Client: The target is Translation elongation factor EFTu-like domain-containing protein.

Target sequence: MPEEKIGSVFDYFAKIGVAAVRIEEGTLRVGDTIHIKGHTTDFTQQVTSMQIEKQPVEEAKPGDEVGIKVEDRVRRGDKVYKVIE

Starting binder: SLEELKARREALDEENSALFDKLTAVNKKIIKNSQRLRRAIRDGSGGGKVEARAVRRRLAVLYRKRAKLVEQIGVVWQALKEVEAAIEEAEAGQ

Structure prediction before any mutation:
Amino acid sequence: MPEEKIGSVFDYFAKIGVAAVRIEEGTLRVGDTIHIKGHTTDFTQQVTSMQIEKQPVEEAKPGDEVGIKVEDRVRRGDKVYKVIE
Amino acid sequence: SLEELKARREALDEENSALFDKLTAVNKKIIKNSQRLRRAIRDGSGGGKVEARAVRRRLAVLYRKRAKLVEQIGVVWQALKEVEAAIEEAEAGQ
């Protein structure tokens, strides 16, 4: 599956299951499929919600710091890839 | 009091989180039905046209639900801004 690196995880809020992701390249939208990979992390999921400053957003661009609801625990430094269909 | 303000902030944070859980659930259904709609349109048969109409009706309901959730999140967000400002003011006066 072709994938493009779009950013990385810089924090994780375990109580609410939200990864803080810095977008570095490309555009991420609700509905996209992402692959989160790091030393102890490797899973793929759809983006079902995104938030900036606790407000829902449909799209994230380079420079944005977004909260993404995640299915599994992530760690600082995990890389985030957008799966290209 | 400061304690009361912090308790209200916590309650609003919990409400915000619950609304986002509901938004996530609605978005999952929208994503699935959007994929079904694209397939039905690509099919183009009489059966595909019937399916597309049904899916469009479901999507209309889901979009209305999403719009109400986004509005509710906005109300909670505004309340959070007000409480956080009040907390900051109270702490600066100490």

Consultant: All structures and outcomes here are computed, not measured.

Client: What does D13E+F20I do? In binder helix 1, D13 forms a salt bridge with target K54, and F20 lies against target Q51, K54, Q55 and P56.

Consultant: It is predicted to bind far more weakly, so the start remains the incumbent. There is no reliable pose, and the two mutations' effects cannot be separated.

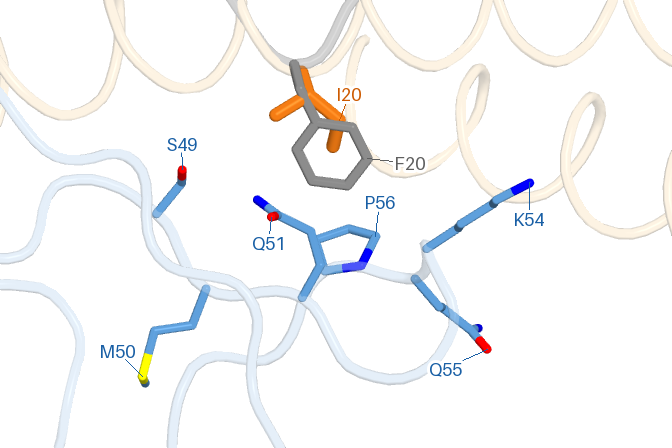
F20I, with the old side chain gray, the new one orange, and target residues including Q51, K54 and P56 blue. In every panel, a dashed line is a polar contact in that particular model; the text goes by what most predictions agree on, which may be fewer bonds.

Client: And F20M alone, at that same patch?

Consultant: It underperforms in silico and is dropped. Its placement is uncertain, but flexible methionine may cover the patch less well than a ring here.

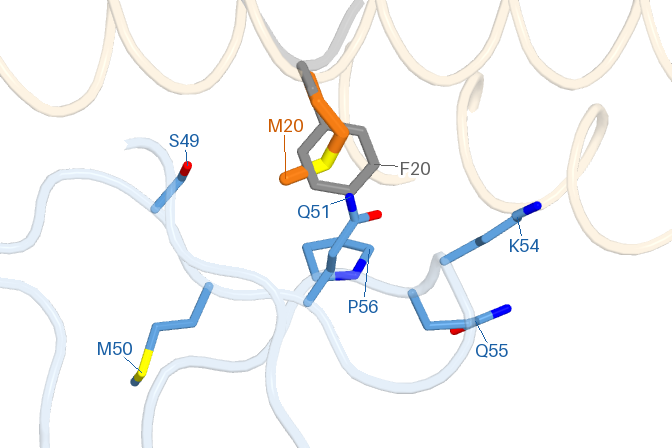
F20M beside target Q51, K54, Q55 and P56.

Client: What about N16L+D21G in helix 1? N16 grazes target K54, and D21 pairs with target K69.

Consultant: That mutant is far inferior by the score. No dependable pose emerges; losing a salt bridge or loosening the helix with glycine might contribute.

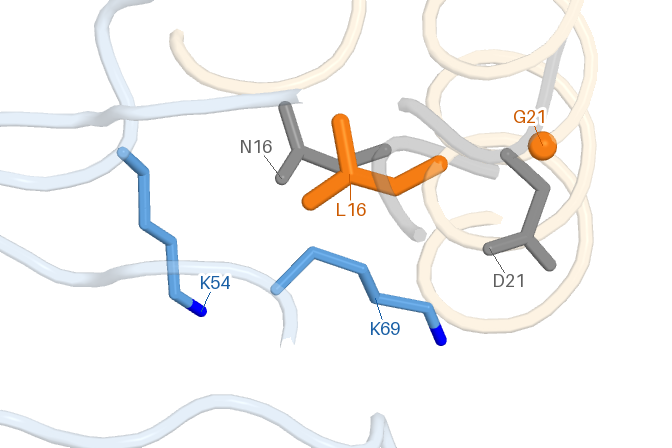
N16L+D21G with target K54 and K69.

Client: E84, in binder helix 2, only brushes target K54. How does E84N fare?

Consultant: It is expected to hurt. The binding geometry is unresolved, though the acid may have offered longer-range attraction to the lysine.

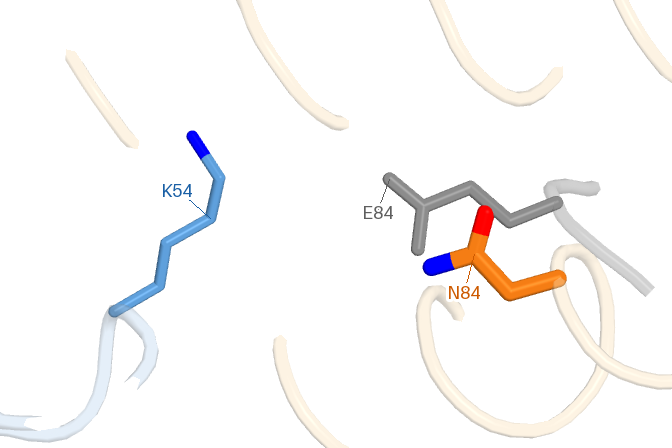
E84N near target K54.

Client: And N27S? In helix 1, N27 rests on target V30 and hydrogen-bonds to the backbone of target T48.

Consultant: Predicted binding is much weaker, with no trustworthy pose. Serine may be too short to reach that backbone.

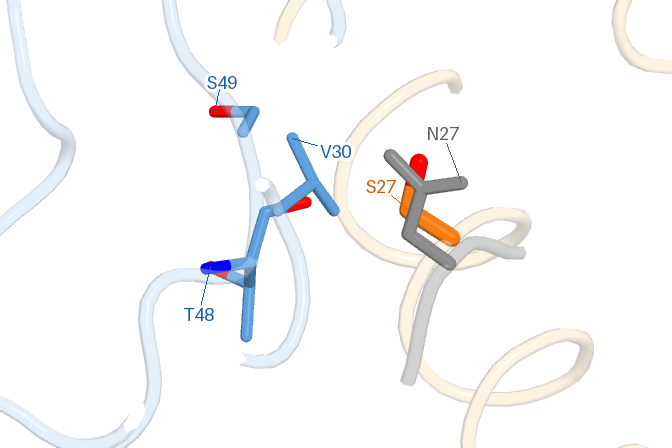
N27S with target V30, T48 and S49.

Client: What of A54R, at a helix 2 position with no lasting target contact?

Consultant: It is about level by the score and is not kept. Arginine finds no steady partner either.

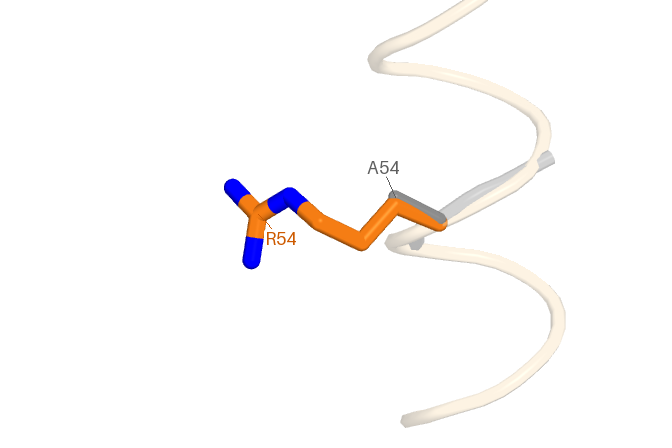
A54R, with no target residue near enough to draw.

Client: R66 in helix 2 forms a salt bridge with target E58. What happens with R66F?

Consultant: It underperforms badly in silico. The complex is uncertain, but phenylalanine cannot pair with an acid, which plausibly matters.

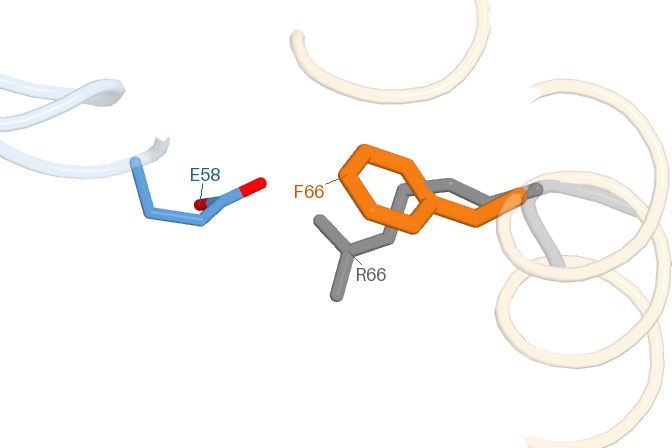
R66F laid onto the incumbent's pose, beside target E58.

Client: And D13S+I31V? D13 pairs with target K54, while I31, further along helix 1, sits against target G31.

Consultant: Together they are expected to hurt greatly. Without a credible pose, I can only suggest lost charge pairing, shorter hydrophobic reach, or both.

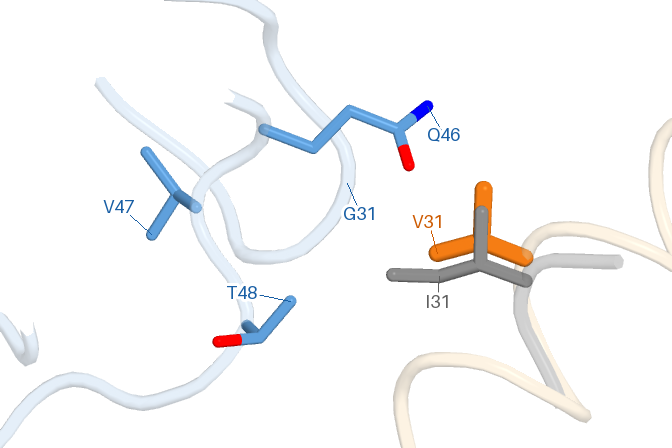
I31V with target G31, Q46, V47 and T48.

Client: What about N27S+Q35L? N27 meets target V30 and T48, and Q35 in the same helix skims target Q46.

Consultant: It is far inferior by the score, so the start is still the incumbent. The pose is unsettled, and since N27S alone fares similarly, leucine evidently offers no rescue.

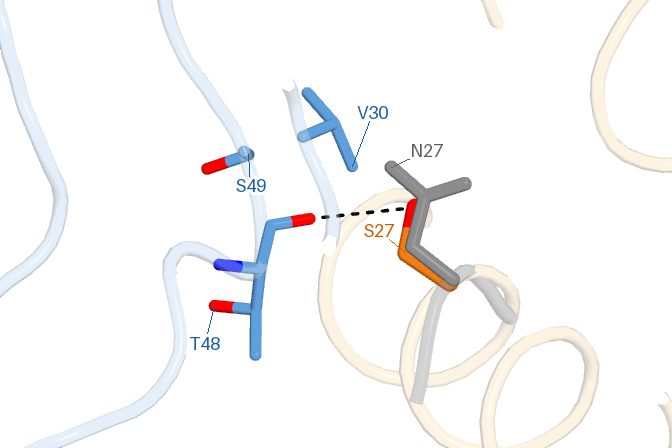
N27S beside target V30, T48 and S49.

Client: How does N16H do, where the binder's asparagine just grazes target K54?

Consultant: It is predicted to bind more tightly and becomes the incumbent. H16 lies against K54 and hydrogen-bonds to its backbone, so a polar ring seems to suit this loop. Binder F20 also shifts, gaining target S49 and leaving K54 and Q55.

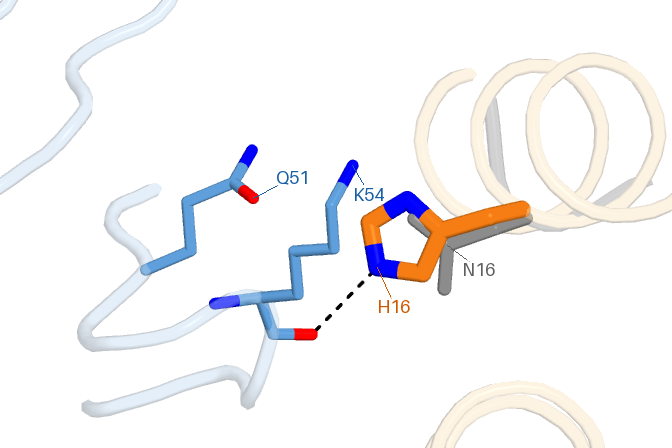
N16H with target Q51 and K54.

Client: V70 in helix 2 leans on target P56. What does V70I change?

Consultant: Predicted binding is essentially unchanged, so valine stays. Isoleucine meets the same proline, and its extra carbon apparently adds little.

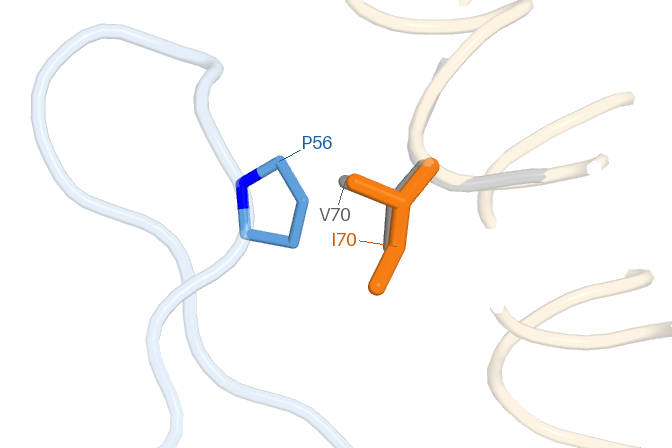
V70I beside target P56.

Client: And G74R, where helix 2 hardly reaches target Q55?

Consultant: It outperforms the incumbent in silico and is carried forward with N16H. Arginine also only brushes Q55, so the contacts don't explain the gain. Replacing glycine might steady the helix.

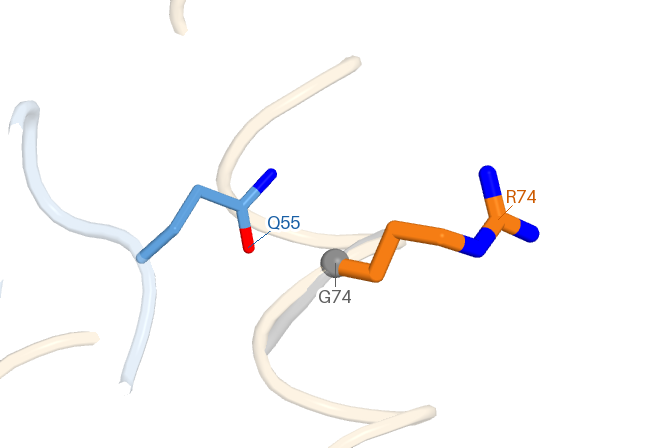
G74R near target Q55.

Client: What about F20M+L23Y in helix 1? F20 now covers target S49, Q51 and P56, and L23 also touches that proline.

Consultant: This mutant is superior by the score, and both mutations join the incumbent. M20 keeps Q51 and P56, while Y23 lies against S49 and P56 and hydrogen-bonds to target E58. Binder T24 gains packing against target T48 and S49, and binder R66 trades its E58 salt bridge for simple contact. Since F20M alone underperforms in the starting design, tyrosine may supply the gain, or methionine may make room for it. No mutant isolates L23Y.

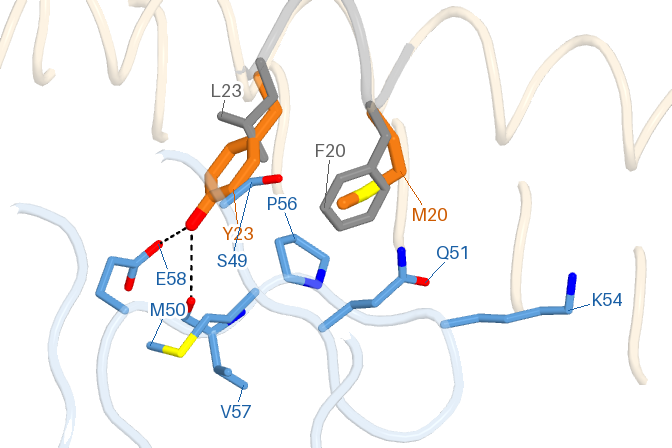
F20M+L23Y with target S49, Q51, P56 and E58.

Client: And N27D+K28Q? N27 touches target V30 and bonds to the target's T48 backbone, and its neighbour K28 rests on T48.

Consultant: The pair is predicted to bind far more weakly and is discarded. Q28 still meets T48, but D27 puts a negative charge near target E58. Binder I31 loses target G31 and T48, and binder Y23 loses target S49. New contacts, from binder S17 to target I16 and binder W77 to target K54, do not compensate. Repulsion and loss of asparagine's hydrogen-bond donor are likely causes, though K28Q may contribute.

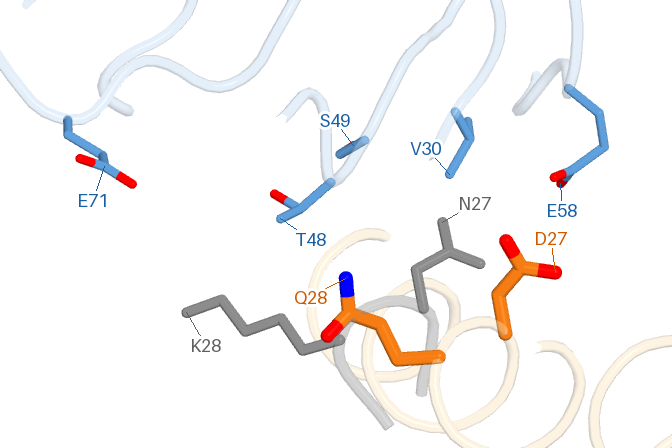
N27D+K28Q with target V30, T48, S49 and E58.

Client: Binder Q35 scarcely contacts target Q46. How does Q35M fare?

Consultant: It roughly ties in silico, so glutamine stays. Methionine is just as marginal to the interface.

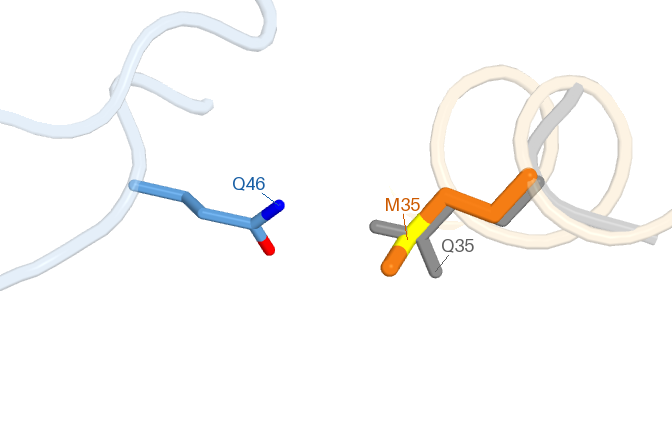
Q35M near target Q46.

Client: And Y23F? The binder's tyrosine touches target S49 and P56 and hydrogen-bonds to target E58.

Consultant: It is expected to hurt and is not kept. The ring retains S49 and P56, but the hydrogen bond is gone. Although binder R66 regains its salt bridge with E58, binder T24 loses packing against target T48 and S49, and binder N27 leaves target V30. Only the hydroxyl differs, so it probably helps seat helix 1.

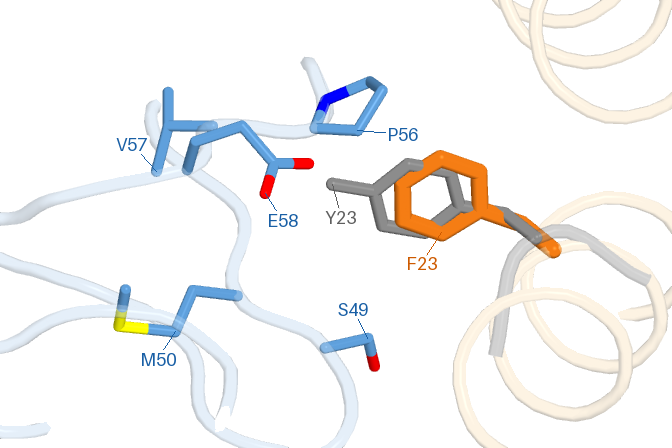
Y23F with target S49, P56 and E58.

Client: Which design is best overall?

Consultant: The one carrying N16H+F20M+L23Y+G74R. It is predicted to bind far more tightly than the start, with a confidently modelled interface.

Final binder: SLEELKARREALDEEHSALMDKYTAVNKKIIKNSQRLRRAIRDGSGGGKVEARAVRRRLAVLYRKRAKLVEQIRVVWQALKEVEAAIEEAEAGQ

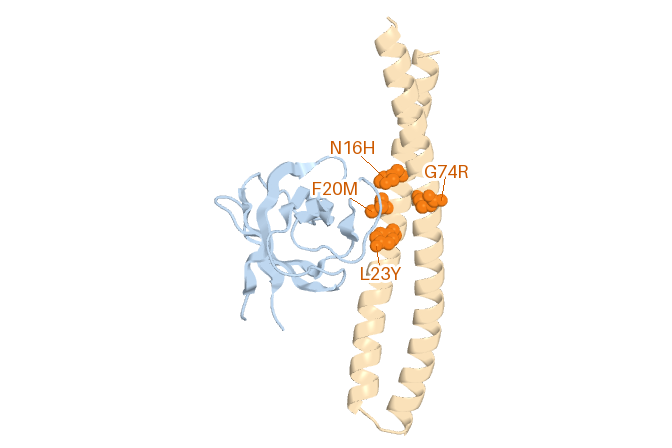
The whole final complex, with the target pale blue, the binder pale orange and side chains that differ from the start as orange spheres.

Client: What does this target want from a binder?

Consultant: The predictions favor nonpolar packing around target P56, surrounded by polar groups that meet the target's backbone and charged side chains. Binder M20, Y23, V70 and I73 gather around that proline. Position 23 favors tyrosine, whose hydroxyl reaches target E58, and position 70 accepts valine or isoleucine. Methionine at 20 is favored only in the later design that also carries Y23.

Along the same target loop, the models favor aspartate at binder position 13 to pair with K54 and histidine at 16 to bond to its backbone. Binder W77 bonds to the backbone of target E53, though no substitution tests it.

At the target strand carrying S49 and the adjoining loops, binder T24 hydrogen-bonds to S49, binder N27 to the T48 backbone, and binder K28 and I31 add packing. Arginine is favored over glycine at binder position 74 and over phenylalanine at 66, while the changes tried alone at 35 and 54 make little difference.

The predictions argue against serine at binder position 27, removing the hydroxyl at 23, and swapping the acid at 84 for asparagine. They also disfavor an acid at 27 and replacing D13 or D21, although that evidence comes only from paired mutations.